Q: The target is a VOC domain-containing protein from Deinococcaceae.

Target sequence: MIVGLDHVQVCAPAGCEEAARTFFGTFLELPELRKPAPLRPHGGAWFGLPDGRQVHVGVEQAFAPARKAHPCLRCDDLEALTRRAEQFGVACEPDDRLEQRRVYLADPWGNRWEVVEGGHGSEVLLNDE

Starting binder: SEAEIWRAVDAYVEQLRELVADGYSDANLARAARLLRIAARRSESARRYVERVLREVDEERRQ

Folding the sequences together gives this model.
């Protein structure tokens, strides 16, 4: 039986690795992970999340971003993320229509990323202290 | 759950050791260390283990 989400993959053109390291590594502060040796020739890059899940950037020829489909990440300080996006020149669109605050980011290749702050009405919203 | 915490911690400790062996940047290693601390934060035993591992890695890198 399915027991959970393991990772998400978005795609990017060949040669995406340095931009991925900048966006996911430097801007989002996620560690790049070592890909298994058989997969390294395919290009791309993998990044870790604290809960053991991962973000994979996969190379796709003739890449075009999806118009609507997107992953969602959880963050502990959306205001700090928004300030950091401005500093890095990352497009960041807030959306306050729901109680759980969120923003939408564009990665270097135009993939949309939703980021929510904490859980809806949960202790994550109030910090993990 | 405790089991989920330890699966993440064990996987990322393995990754950290591989990243050190392959010469990844100090910035990336610092991100991995921070991620490990976050993953372990709700388990006292996992926190103790993670801090021991991070001390060992730091000592190895100073050699």
């Amino acid at each position: 039986m399915i027991v959970g989400l393991d990772h998400v993959q978005v795609c990017a053109p060949a040669g995406c690795e340095e931009a991925a390291r900048t966006f996911f590594g430097t801007f989002l502060e996620l560690p790049e992970l070592r890909k298994p040796a058989p997969l390294r020739p395919h290009g791309g890059a993998w990044f870790g999340l604290p809960d053991g899940r991962q973000v994979h950037v996969g190379v796709e020829q003739a890449f075009a971003p999806a118009r609507k489909a997107h992953p969602c990440l959880r963050c502990d300080d959306l205001e700090a993320l928004t300030r950091r996006a401005e500093q890095f020149g990352v497009a960041c669109e807030p959306d306050d229509r729901l109680e759980q605050r969120r923003v939408y980011l564009a990665d270097p290749w135009g993939n949309r990323w939703e980021v929510v702050e904490g859980g809806h009405g949960s202790e994550v919203l109030l910090n993990d202290e | 759950s405790e089991a989920e915490i330890w699966r993440a911690v064990d996987a990322y400790v393995e990754q950290l050791r591989e990243l050190v062996a392959d010469g990844y940047s100090d910035a990336n290693l610092a991100r991995a260390a921070r991620l490990l601390r976050i993953a372990a934060r709700r388990s006292e035993s996992a926190r103790r283990y993670v801090e021991r591992v991070l001390r060992e890695v730091d000592e190895e890198r100073r050699q």

A: All structures and binding outcomes here are computed predictions, not measurements.

Q: Would Q15E+E18A disrupt binding to the target?

A: Yes, predicted binding is badly disrupted. In the binder's first helix, Q15 lies against target L33 and hydrogen-bonds to the backbone of target R34, while E18 forms a salt bridge with that arginine. The new design has no reliable placement. Losing glutamine's hydrogen-bond donor may matter, but the substitutions cannot be separated. The starting binder remains the template.

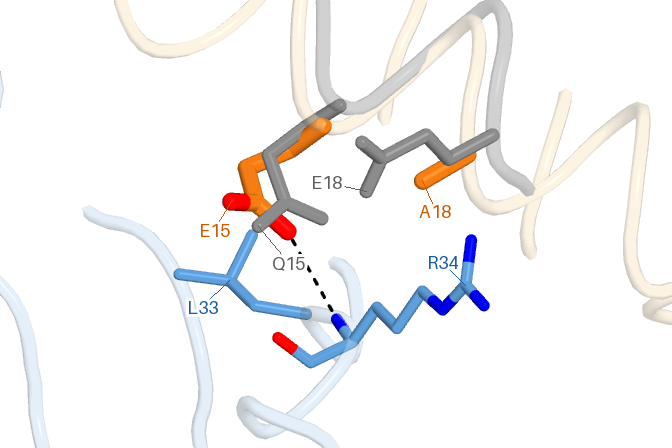
Q15E+E18A beside target L33 and R34, with old side chains gray, new ones orange and target residues blue. Here and below, any dashes link polar atoms that lie close in one sampled model; the discussion ignores those that don't recur across predictions.

Q: What would you anticipate from D22S+A39E+R42H?

A: A steep decline in predicted binding, with no dependable pose. Binder A39 and R42 only graze the target, whereas D22 pairs with target R34, so removing that negative charge is one plausible cause.

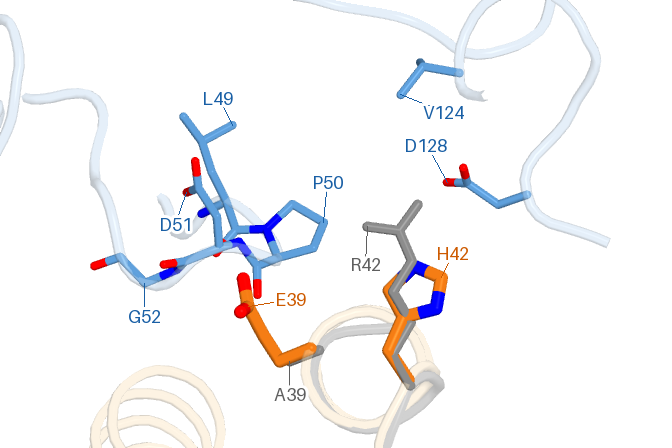
R42H and A39E, overlaid on the earlier pose, near target P50, V124 and D128.

Q: Would you call D22E+Y24W a stronger or weaker binder?

A: Stronger, as modelled. The longer E22 keeps the salt bridge to target R34 and adds one to R40. In the binder's loop, Y24 rests on target E32, while the broader W24 covers E32, L33 and R34. Either gain could outweigh binder L19 losing contact with target L33. This design becomes the template.

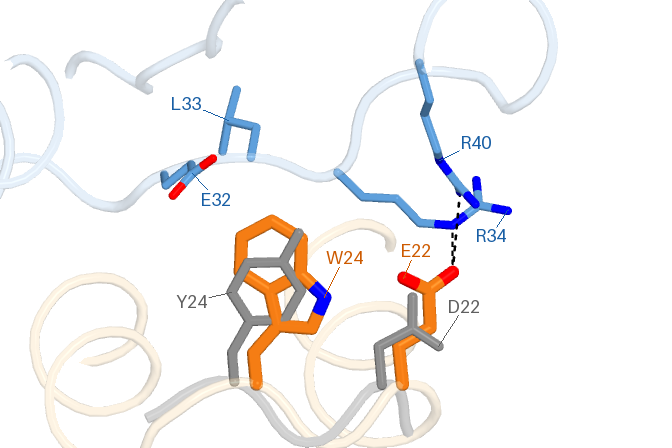
D22E+Y24W with target E32, L33, R34 and R40.

Q: How does Y12R+R31F fare against the template?

A: Far worse, with no convincing complex predicted. Binder Y12 nestles against target L33, G48, L49 and G52 and hydrogen-bonds to the L49 and R53 backbones. Binder R31 runs along target E29 to P31, bonding to T26 and the G25 backbone. The design gives up both the tyrosine ring and R31's hydrogen-bond donors.

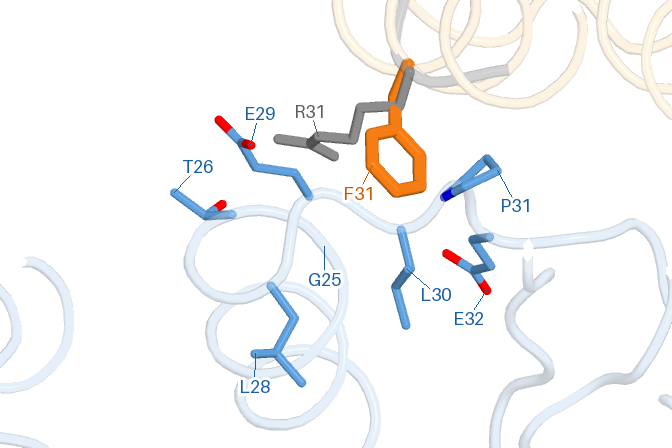
R31F, overlaid on the earlier pose, near target G25, T26 and P31.

Q: Would R31A+I38A disrupt binding?

A: Yes, severely: the prediction finds no secure fit. Alanine cannot supply binder R31's side-chain hydrogen bonds, and it offers target P50 less nonpolar surface than I38 does. Both losses may contribute.

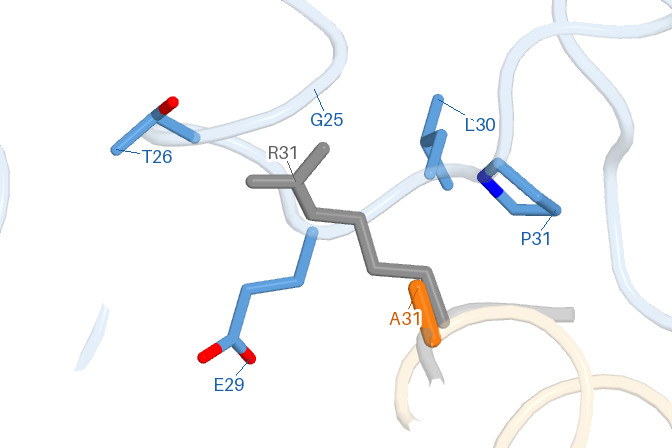
R31A beside target G25, T26, E29, L30 and P31.

Q: What outcome would you expect from R34A+R41Y in the binder?

A: Essentially no change in predicted binding, although the pose differs. Binder R34 skims target E29, and R41 contacts target L125 and L126. Afterwards, A34 meets target V90 and Y41 meets target F88, so the tie says little about the original site. The template stays.

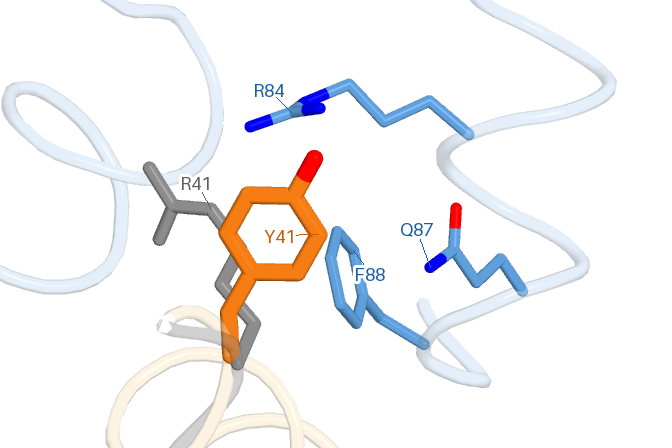
R41Y near target R84, Q87 and F88, with the old binder overlaid on the new pose.

Q: Is R31W+R41F stronger or weaker?

A: Much weaker in the prediction, and its placement is uncertain. Binder R31 hydrogen-bonds to target G25 and T26, and R41 to the backbone of target L125. Rigid aromatic rings probably cannot reproduce that arrangement.

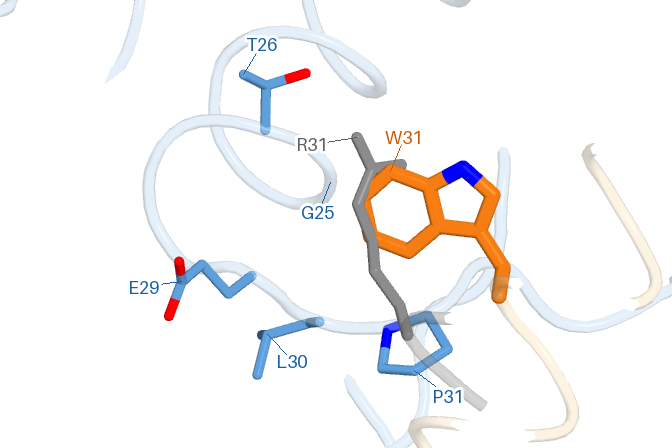
R31W with target G25, T26 and E29 to P31.

Q: How does E18D+A39K compare?

A: It fares far worse, without a trustworthy modelled pose. Aspartate shortens the acid that reaches target R34, while lysine adds bulk and charge where binder A39 brushes target P50. Either could be responsible.

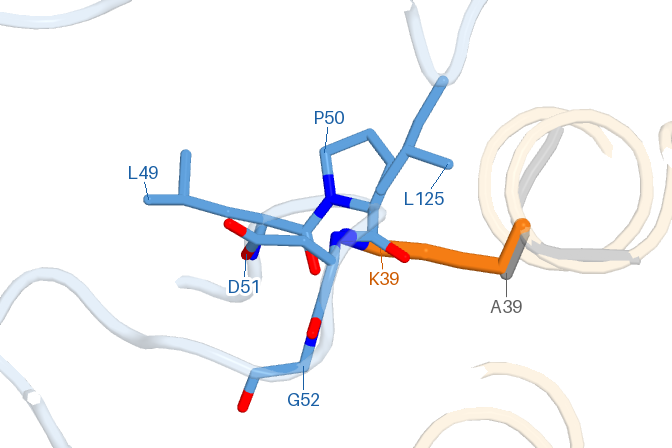
A39K, overlaid on the earlier pose, near target L49, P50 and D51.

Q: Would E22V+R41D disrupt binding?

A: Yes, predicted binding falls sharply, leaving no clear pose. Valine cannot form binder E22's salt bridges to target R34 and R40, and aspartate reverses the charge beside target L125 and L126.

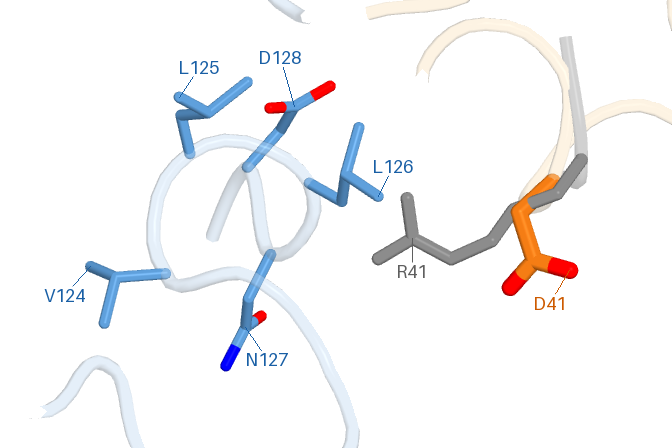
R41D beside target V124 to D128.

Q: What would you anticipate from E22D+R34E+L35K in the binder?

A: A large predicted decline, with no settled placement. Binder L35, in the second helix, sits on target P31, G48, L49 and P50, a largely nonpolar patch that probably suits lysine poorly. Shortening E22 or putting an acid near target E29 may also hurt.

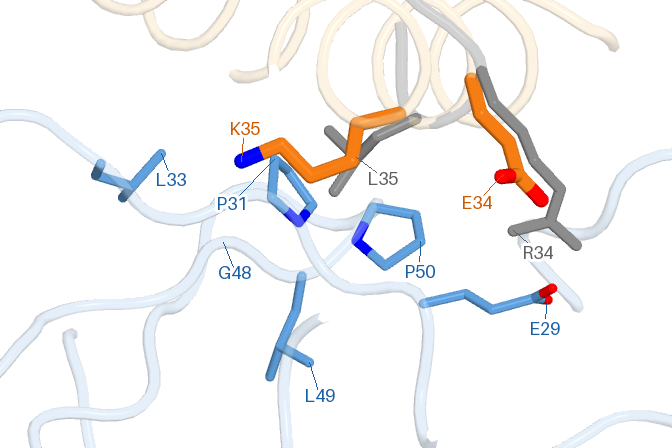
L35K and R34E, overlaid on the earlier pose, near target E29, P31 and P50.

Q: Would Q15I+E22R+R41K be stronger or weaker?

A: Far weaker, by prediction, and not reliably docked. Isoleucine cannot make binder Q15's hydrogen bond, and R22 would face the like charges of target R34 and R40. R41K preserves the charge near target L125, but its own effect is unknown.

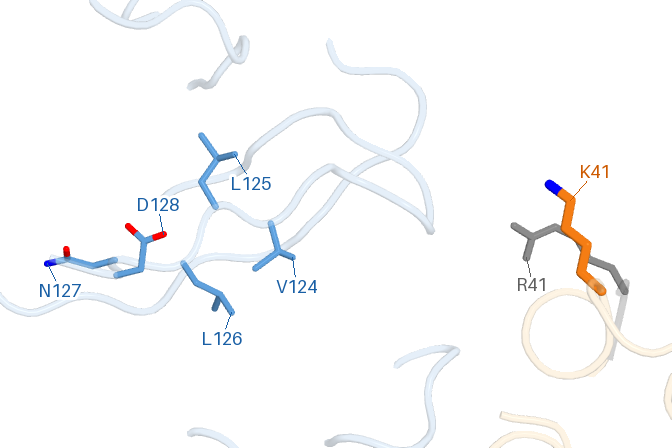
R41K beside target V124 to D128.

Q: How does A32M+R42G fare?

A: It is predicted to fare better. Binder position 32 touches target P31 both before and after, and position 42 has no persistent contact in either. Methionine may cover the proline more fully, but the contacts do not explain the gain. Both substitutions join the template.

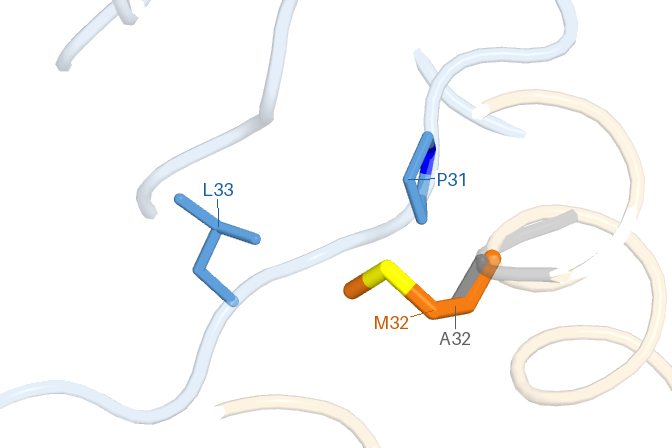
A32M with target P31 and L33.

Q: Would A8V+A11Q+R48E disrupt binding?

A: No, it enhances predicted binding. Binder A8 only grazes the target, whereas V8 settles against target D51 and G52. Binder Q11 gains a light touch on target G52 and Q54, and position 48 still has no lasting contact. Valine's added surface is a plausible contributor, though not isolated. All three carry forward.

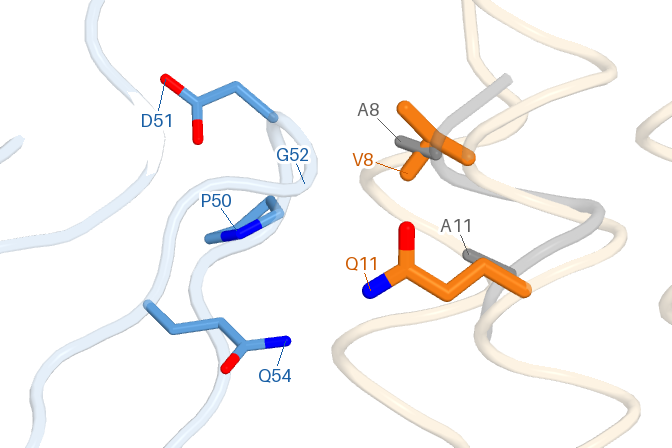
A8V and A11Q near target P50, D51, G52 and Q54.

Q: What would you expect from Y12K+L35M?

A: A decline in modelled binding. K12 keeps the backbone bond to target L49 and touches P50, but loses tyrosine's broader packing and its bond to target R53. M35 retains leucine's contacts and adds target L30, which suggests position 12 is the problem. Binder Q15 and E18 also lose their polar links to target R34.

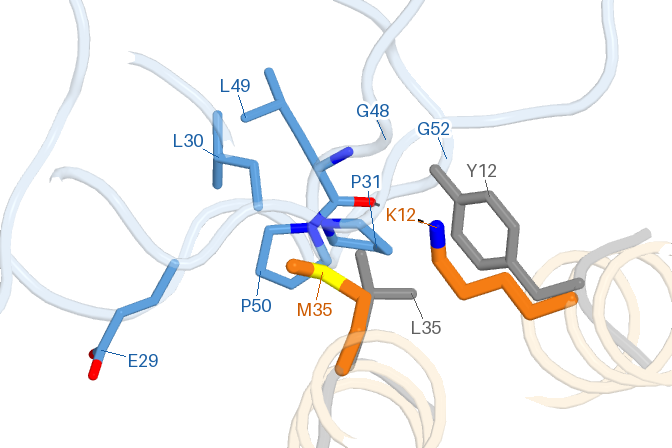
Y12K+L35M with target L30, P31, L49, P50 and G52.

Q: Is V8K+N28H+L35I stronger or weaker?

A: Much weaker, as computed. Binder N28 lies on target P31 and E32 and hydrogen-bonds to the E32 backbone, while H28 hardly reaches E32. K8 and I35 keep their predecessors' partners, making N28H a suspect. Binder Y12 and L19 lose contacts too.

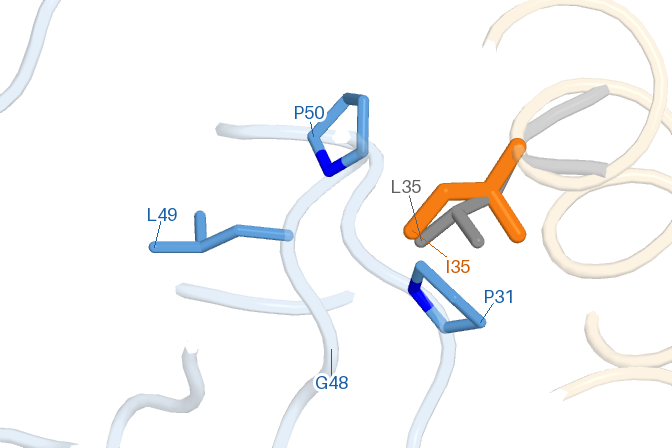
L35I against target P31, G48, L49 and P50.

Q: How does the binder fare with R34K+I38L?

A: About equally in the prediction. K34 turns a glancing contact with target E29 into a salt bridge, and L38 meets target P50 as isoleucine does. The new charge pair brings no evident net gain, and the template is unchanged.

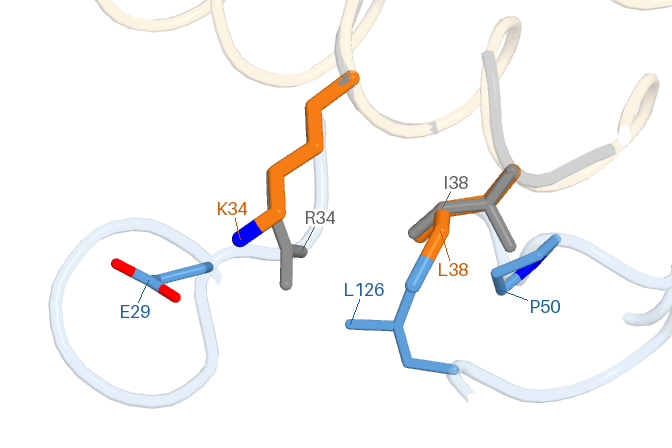
R34K+I38L near target E29, P50 and L126.

Q: Would Q15L+L35I disrupt binding?

A: Yes, predicted binding suffers greatly. L15 loses the backbone bond to target R34 and only skims L33. I35 keeps target P31 and P50 but here loses G48 and L49. Binder Y12, E18 and L19 also shed packing, which a new salt bridge from binder R41 to target D76 apparently cannot offset.

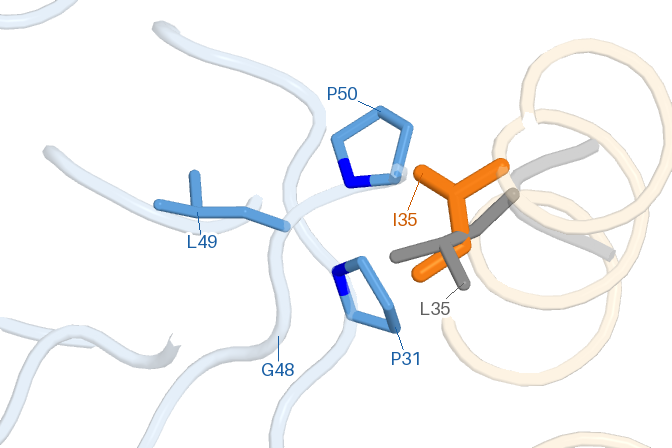
L35I beside target P31 and G48 to P50.

Q: What would you anticipate from N28S+R31S+L35V?

A: A large drop in predicted binding. S28 loses steady contact, S31 keeps only target P31, and V35 reaches only target P31 and P50. Binder Y12, Q15 and E18 lose contacts as well, although binder R34 now leans on target E29. The smaller side chains seem unable to span this surface.

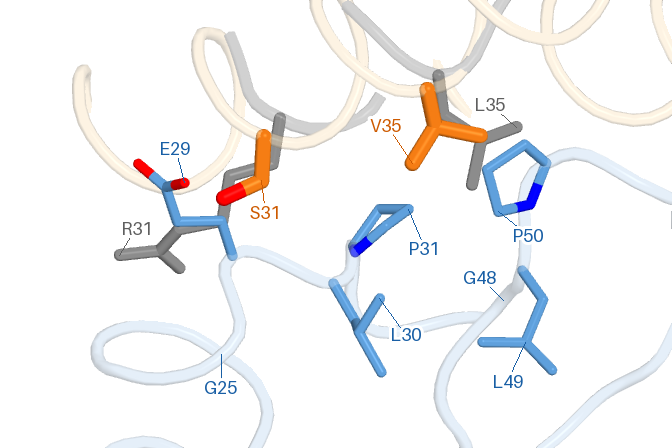
R31S and L35V with target G25, E29 to P31 and G48 to P50.

Q: Would you call E18F+I38M stronger or weaker?

A: Neither; predicted binding is comparable. F18 still lies against target R34 without the salt bridge, and M38 stays on target P50. Aromatic rings can stack on arginine, so packing may substitute for charge here. Neither substitution is kept.

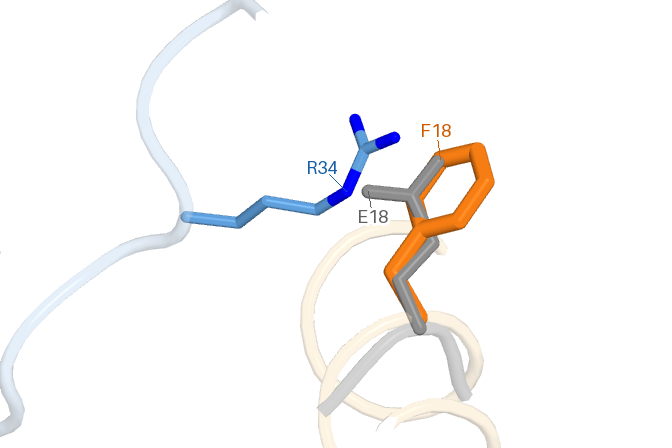
E18F beside target R34.

Q: Which design is best overall?

A: The one carrying A8V+A11Q+D22E+Y24W+A32M+R42G+R48E. It is predicted to bind far better than the start, with a confidently modelled interface.

Its sequence: SEAEIWRVVDQYVEQLRELVAEGWSDANLARMARLLRIAARGSESAREYVERVLREVDEERRQ

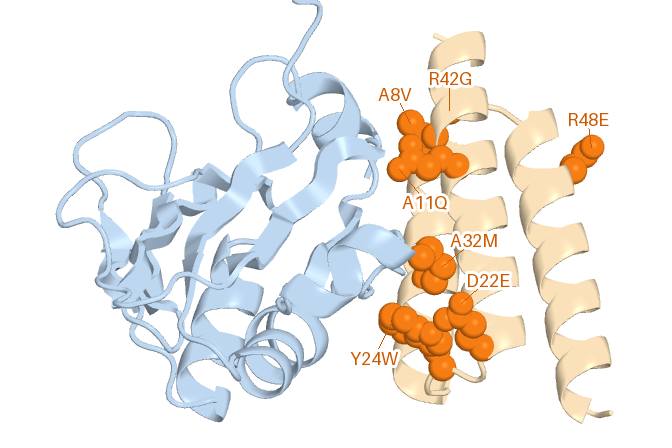
The final complex, with the target pale blue, the binder pale orange and side chains that differ from the start as orange spheres.

Q: What does this target want from a binder?

A: The predictions favor side chains that both pack and hydrogen-bond to the target's backbone: binder Y12, Q15, N28 and R31. Around target P31 and P50, they favor nonpolar residues: binder M32, L35 and isoleucine at 38, where leucine or methionine also seems tolerated. Around target R34 and R40, they favor binder E22, a broad W24 and a residue at 18 that lies along target R34. Binder V8 adds packing at target D51 and G52.

They disfavor replacing those four hydrogen-bonding residues, removing or reversing the charge at binder position 22, and putting lysine or a beta-branched residue at 35. Because every design combines substitutions, these preferences for single positions remain inferences.